The target is nicotinamide-nucleotide amidohydrolase PncC: MKKVSDILAFLKAQELILTTAESCTAGRIIHLLAKISGSGECLDAGYVVYSVEAKKRLLGVKQQTIDCFTLTSEEVAREMVEGALKDSTANVVVATTGVAGPESIDGIPKGTVCFGWGFKQSKKLIVYTETKHFNGTRTQVLTKAARYALSRIPVLHKKLSSKKKDS

The starting nanobody, numbered sequentially like the target: EVQLVESGGGLVQAGGSLRLSCAASGFTFSSANMYWYRQAPGKEREWVAAINPKGMSIYADSVKGRFTISRDNSKNTVYLQMNSLKPEDTAVYYCNVKVKVRGILTNQYWGQGTQVTVSS

This is the structural model for those sequences.
Amino acid sequence: MKKVSDILAFLKAQELILTTAESCTAGRIIHLLAKISGSGECLDAGYVVYSVEAKKRLLGVKQQTIDCFTLTSEEVAREMVEGALKDSTANVVVATTGVAGPESIDGIPKGTVCFGWGFKQSKKLIVYTETKHFNGTRTQVLTKAARYALSRIPVLHKKLSSKKKDS
Amino acid sequence: EVQLVESGGGLVQAGGSLRLSCAASGFTFSSANMYWYRQAPGKEREWVAAINPKGMSIYADSVKGRFTISRDNSKNTVYLQMNSLKPEDTAVYYCNVKVKVRGILTNQYWGQGTQVTVSS
């Protein structure tokens, strides 16, 4: 997995401004970047939306989506991304919602984290989502999830760039 | 084993309608969430609509009010009714299912897709 400093260098090189929308990771994603000197150039906002009501009020997550797919779902993560992009000046957002442990919640196994990544380029919004399972303690799960969230940004951004080169 | 077969694509003029079907087999259809995605040339595959086992649905903003996802559990089939079609709806449309492996963890399966072309 790439070092966080490499991710920051990527953000700078690609003129990406990141906002995070974190539930289970509780600010760990933005913290990993913010502790590096010079990161402020690439950061807009960090939302920590731990409660259901905070997700709805601050990021516009719909109750219908929660009812249809539960809180720990890619569908909720997508709406967290969309809300954070709309409310901030960022051109990339990463979102997390999940069950870190020690217990399962609503039939969802501990260590399950749903991610969203949103990229805004020239008024286009492209959203990717993924569900991952991480082994370990609560702290290990949250740390792995936060690092994974950042590590995907260059991979997904490069996919967008190659797709823009239409034949 | 899991198979998804889309049909109903074609060429249609802007403002027209199409109904896509996806026949599913190899899993317990009545308990699965079902999805439609689309992929325009040179672009990433994007989510269009989702429906849960109870028939509750959600839509991407770009299609809300124009597209309707539905399911018939007796025929193991999911549908996408597309109305008021626009040239920007031109894409290959894919049916998708996430089949449970353990808890919420799933394997994703995709159909081969059906082409929808909307001419101006």

Every structure and outcome here is a computed prediction of how the two proteins meet, and none is a laboratory measurement.

The first trial makes three replacements in the binder: M56L, I58V and Q108D. In CDR2, M56 rests against the target's D67 and C68, and I58 against its Q64, T65, F69 and E75. Q108, in CDR3, has no lasting contact. The variant comes out behind the starting design in the prediction, and it cannot be placed reliably on the target. Shortening the well-connected I58 may cost packing, but any of the three could be responsible.

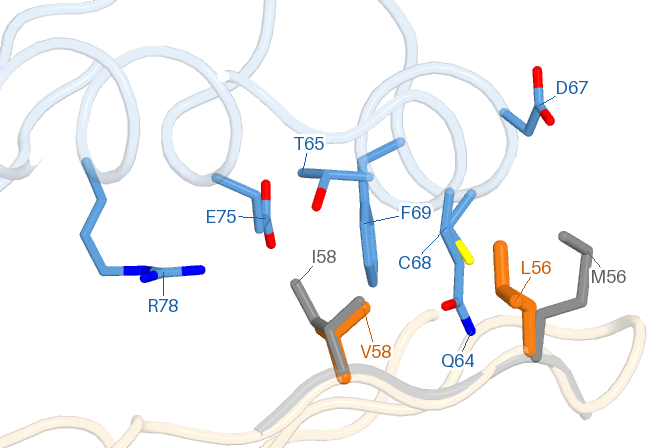
Binder I58V and M56L, overlaid on the earlier pose near Q64, C68, F69 and E75, with old side chains gray, new ones orange and target residues blue. Each close-up shows one of several predicted models, with close polar atoms joined by dashes; some don't hold up in repeat predictions, and the text doesn't count them.

Next we try G103D, at a CDR3 glycine that makes no consistent contact. The prediction is essentially unchanged, so the starting design remains the running best. The aspartate only grazes the target's P109, apparently finding room but no useful partner.

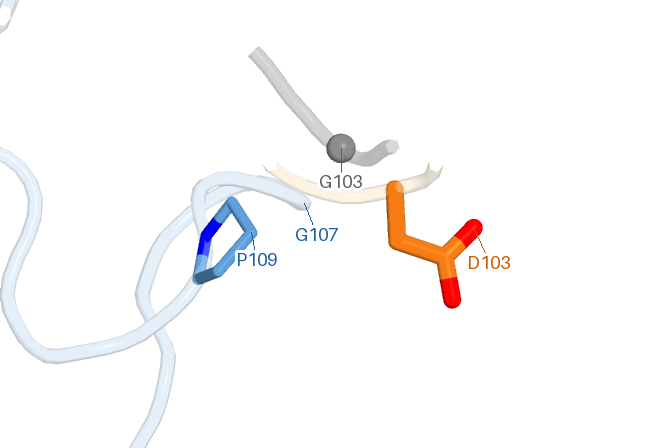
Binder G103D beside target G107 and P109.

The third trial combines N33L, S57T and G103F. N33, in CDR1, lies against the target's F69, the backbone of S57 hydrogen-bonds to target Q64, and G103 has no regular partner. Together they are predicted to destabilize the complex severely. No dependable pose emerges. All three add bulk, so crowding is plausible, though we cannot say where.

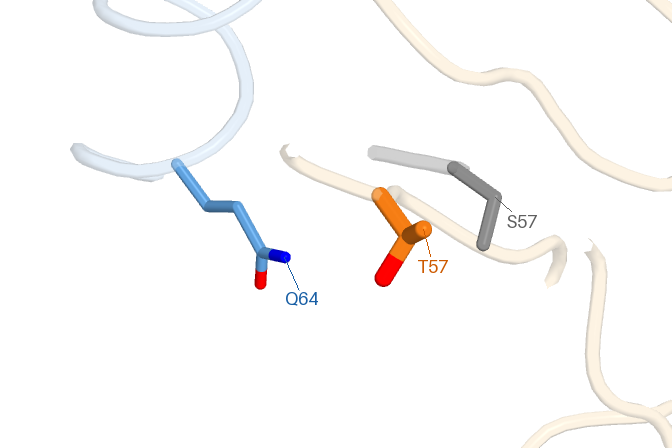
Binder S57T beside target Q64.

Now take Y35L. This CDR1 tyrosine both packs against the target's E75 and hydrogen-bonds to it. The replacement is predicted to diminish binding, and the binder's position becomes uncertain. Leucine is shorter and cannot donate a side-chain hydrogen bond, so it probably leaves the glutamate without its partner.

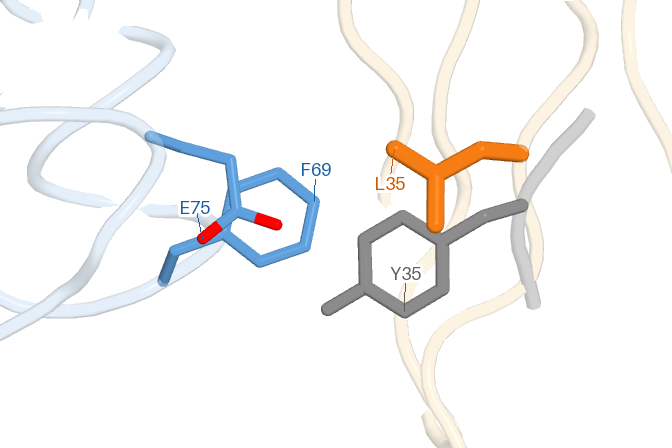
Binder Y35L with target F69 and E75.

The fifth trial pairs N52Q with S57D in CDR2. N52 hydrogen-bonds to the backbone of target C68 and leans on F69, while S57 makes its backbone bond to Q64. The pair comes out far behind in the prediction, with no trustworthy pose. Glutamine's extra carbon could misplace the amide, or the new negative charge could be unwelcome near the target's D67.

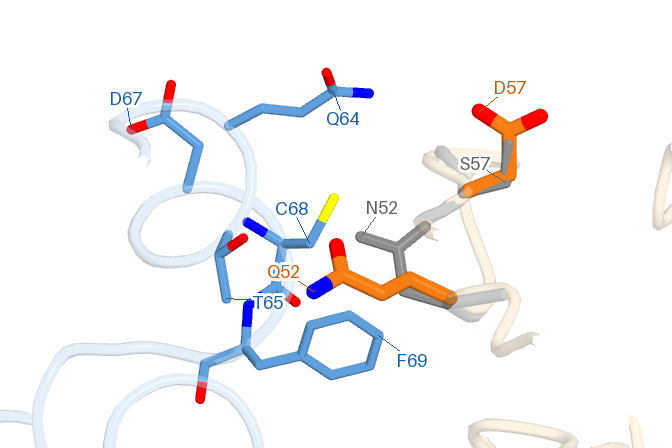
Binder N52Q and S57D, overlaid on the earlier pose near target Q64, D67, C68 and F69.

With I51F we change a CDR2 residue that only brushes the target's F69. Predicted binding is sharply diminished, and the model settles on no clear arrangement. So slight a contact hardly explains this. The position usually points into a nanobody's core, where a bulky ring might distort the loop.

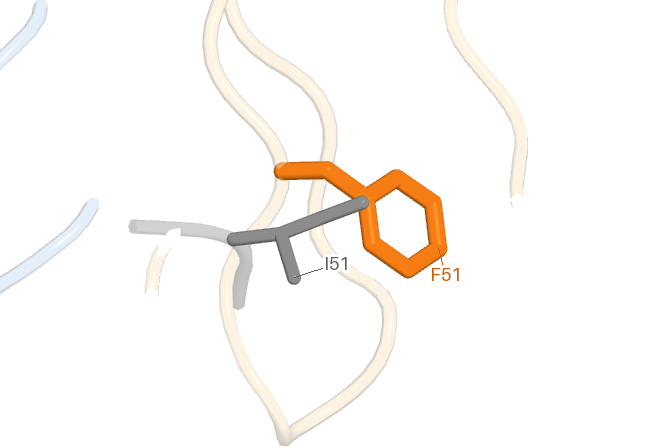
Binder I51F, with no target residue close enough to draw.

Then comes M56H, at the methionine lying against target D67 and C68. It is predicted to destabilize the complex greatly, and leaves the pose unresolved. A rigid, polar ring may fit poorly where a flexible chain could adapt.

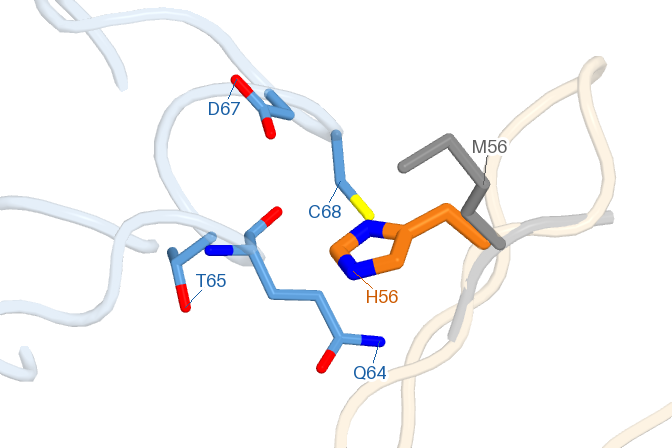
Binder M56H, overlaid on the earlier pose near target Q64, T65, D67 and C68.

The eighth trial is L105V, at a CDR3 leucine with no persistent target contact. This one comes out ahead in the prediction and becomes the running best. Valine makes no regular contact here either, so the contacts offer no explanation. Its branching close to the backbone might help shape the loop.

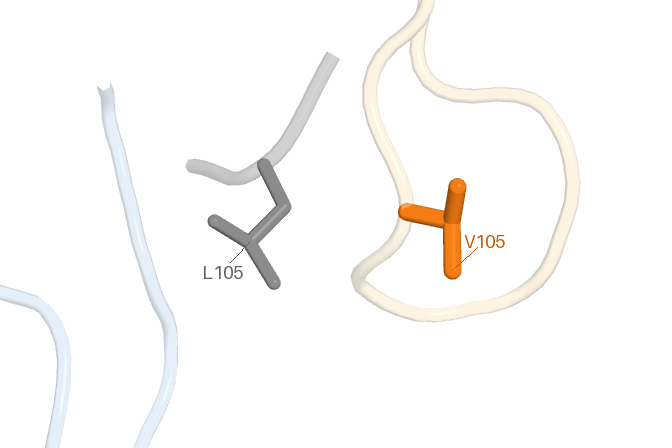
Binder L105V, with the old binder overlaid on the new pose and no target residue in range.

On that design we make V101K and R102G, at two CDR3 residues that do not consistently reach the target. The pair is predicted to boost binding, and both are carried forward. K101 stays clear of the target, and G102 just skims its P109. Moving the positive charge or loosening the backbone may let the loop settle better, but we cannot separate the two effects.

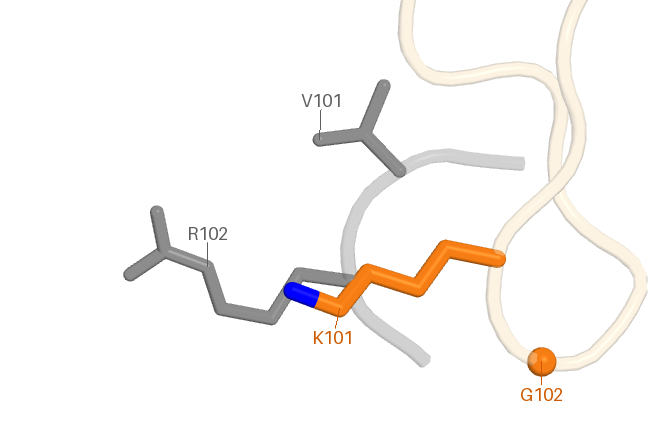
Binder R102G and V101K, with the old binder overlaid on the new pose and no target residue in range.

The tenth trial, M56G, removes the side chain that packs against target D67 and C68. It is predicted to stabilize the complex, and joins the running best. Glycine has only a faint touch on C68 and F69, so methionine's packing seems dispensable. Set beside the histidine result, this suggests that the CDR2 turn benefits from less bulk or more backbone freedom.

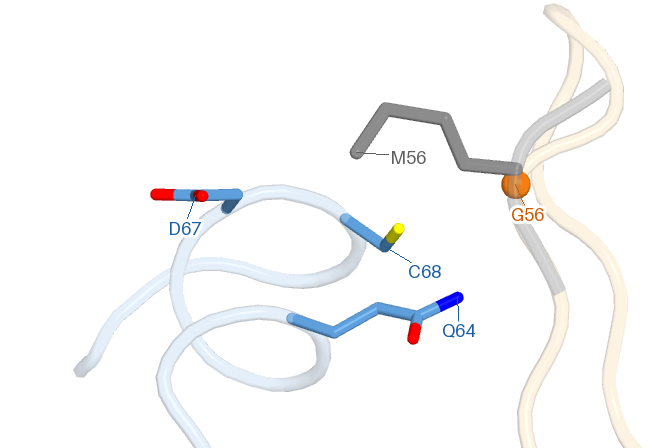
Binder M56G near target Q64, D67 and C68.

Next are Y35M and I58W. Y35 holds its hydrogen bond to the target's E75, and I58 now sits against T65, F69 and E75. In the prediction the variant falls far behind the running best, without a credible pose. Methionine cannot supply the hydroxyl's bond, and tryptophan may overfill the space isoleucine occupies. Either could be enough.

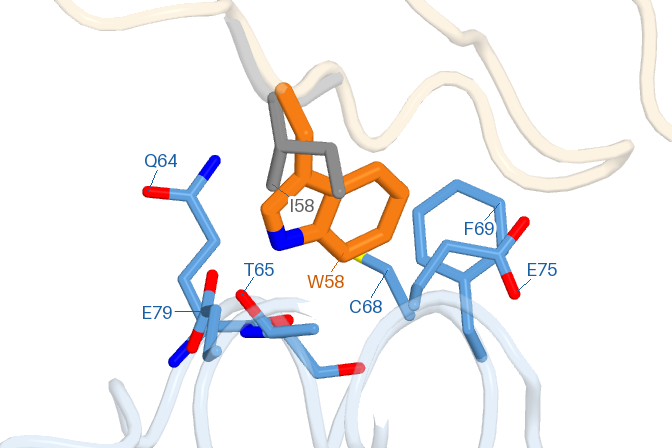
Binder I58W, overlaid on the earlier pose near target T65, F69 and E75.

Y35F makes a finer change to the same tyrosine, removing only the hydroxyl that bonds to target E75. The predicted result is a large loss of binding. The ring still packs against E75, but the hydrogen bond is gone. This is our cleanest evidence that the hydroxyl matters, and it fits the leucine and methionine results too.

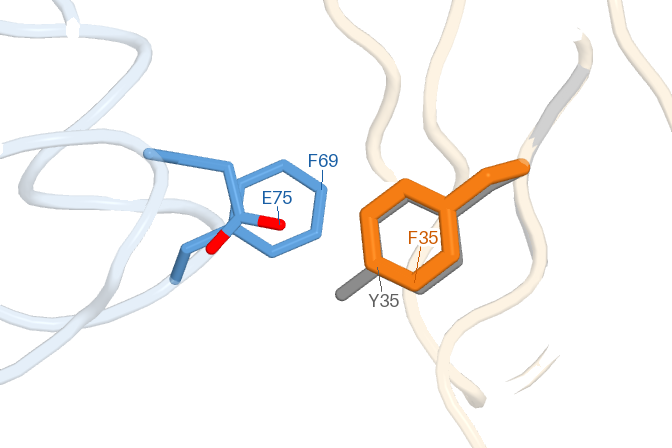
Binder Y35F with target F69 and E75.

The thirteenth trial joins N52D to G103F. N52 bonds to the backbone of target C68 and touches F69, while G103 now lightly contacts target G107 and P109. The combination is predicted to destabilize the complex badly, and no reliable pose is found. Aspartate loses asparagine's hydrogen-bond donor, and phenylalanine could crowd the target's loop. Neither is tested alone, so both remain suspects.

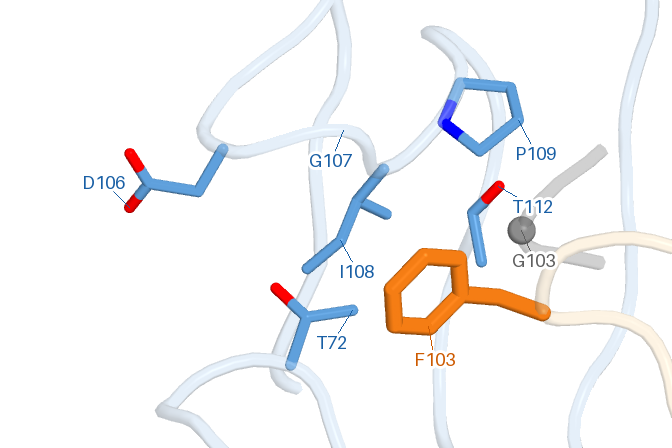
Binder G103F near target T72, G107, P109 and T112.

We turn to S31T and A50V. S31, in CDR1, has no stable contact, and A50, in CDR2, lies against the target's F69. The variant comes out level in the prediction, and neither replacement is kept. T31 remains unengaged, while V50 reaches both F69 and E75. Binder I58 picks up target Q64, but binder I104 loses P109, so the gains and losses may cancel.

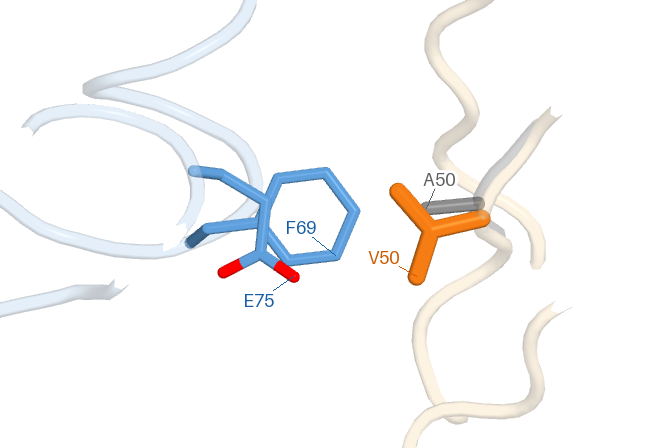
Binder A50V with target F69 and E75.

V99P puts a proline at a CDR3 position with no sustained target contact. Predicted binding stays about the same, and the running best stands. Proline gains no contact, and the loop seems to tolerate its restricted backbone.

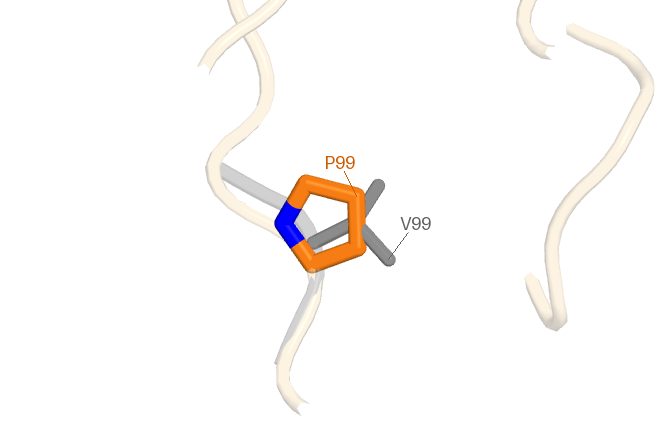
Binder V99P, with no target residue close enough to draw.

The sixteenth trial brings together A50V, V99P and Q108E. Of the old residues, only A50 has a steady contact, with target F69. The trio is predicted to stabilize the complex, and all three enter the running best. V50 again spans F69 and E75, and binder I58 regains Q64, this time with no loss at binder I104. P99 and E108 stay off the target. Fuller packing may contribute, but A50V and V99P each appeared in a neutral trial and Q108E is never isolated, so no single replacement earns the credit.

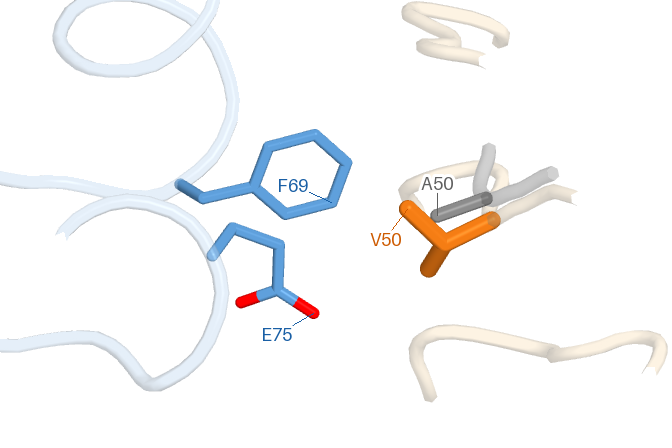
Binder A50V against target F69 and E75.

Now we try N33L with G102D. N33 rests on the target's F69, and G102 barely reaches P109. The prediction shows no real change, and we keep neither. The new residues make much the same contacts, although binder I58 slips off Q64 and binder K98 loses its packing against E74. Position 33 apparently accepts a nonpolar side chain, which makes N33L a less likely cause of the third trial's loss.

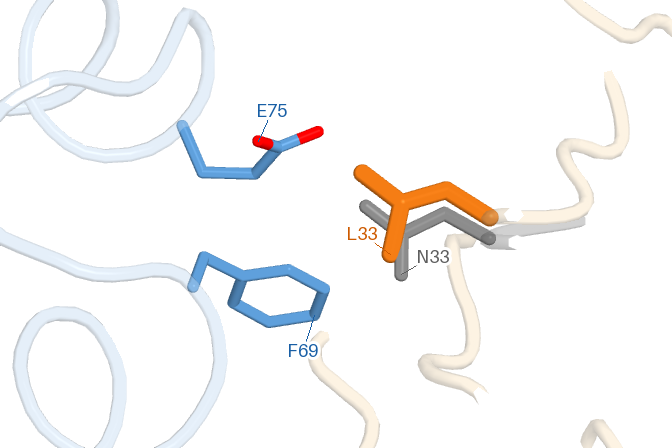
Binder N33L with target F69 and E75.

The eighteenth trial combines Y35F with I104L. Y35 bonds to and packs against target E75, while I104, in CDR3, contacts target P109 and H133. The variant comes out far behind in the prediction. F35 hardly touches E75, and L104 keeps only H133. In the framework, binder E44 loses its hydrogen bond to Y128 and its packing on L160, and binder K43 moves away from the like-charged K124. Since Y35F alone was so costly, the missing hydroxyl could explain this, leaving leucine's effect unknown.

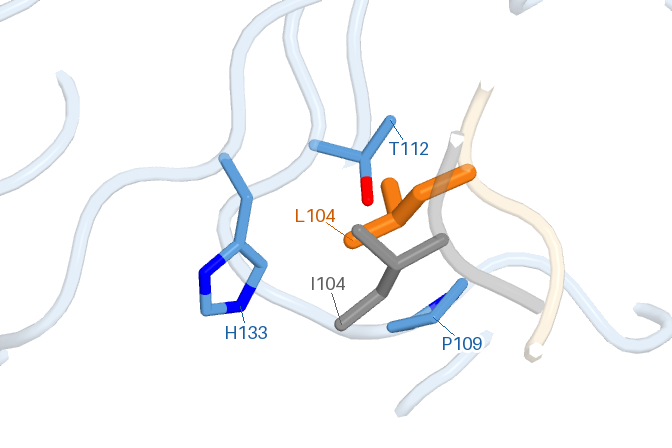
Binder I104L near target P109, T112 and H133.

The best design overall comes from the sixteenth trial and carries A50V, M56G, V99P, V101K, R102G, L105V and Q108E. It comes out far ahead of the start in the prediction, with a confidently modelled interface.

Its sequence is: EVQLVESGGGLVQAGGSLRLSCAASGFTFSSANMYWYRQAPGKEREWVAVINPKGGSIYADSVKGRFTISRDNSKNTVYLQMNSLKPEDTAVYYCNVKPKKGGIVTNEYWGQGTQVTVSS

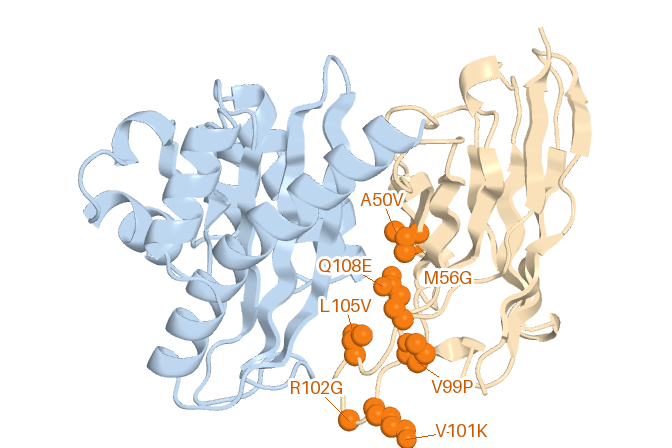
The final complex, with the target pale blue, the binder pale orange and side chains that differ from the start as orange spheres.

So what does this target want? Above all, the predictions favor tyrosine at binder position 35, with its hydroxyl bonded to target E75. Around the target's F69, they favor compact packing from binder V50 and I58, with asparagine or leucine at 33. The best design also keeps binder N52 and S57 bonded to the target's C68 and Q64, although neither position is tested alone. Glycine is the preferred residue at binder position 56.

In CDR3, K98 forms a salt bridge with target E74, and the nonpolar I104 and V105 cover P109, H133 and T131. In the framework, W47 lies on target R78, and E44 bonds to Y128 while packing against I126, L160 and K163. Binder K43 and K64 still sit near the target's like-charged K124 and K62, and no trial replaces them.

The predictions argue against losing the Y35 hydroxyl and against rings at binder positions 51 and 56. They also suggest caution with large aromatics at 58 and 103, which appear only in combinations. The modelled gains come from preserving the polar anchors, trimming position 56 and adjusting CDR3 residues that have little direct contact with the target.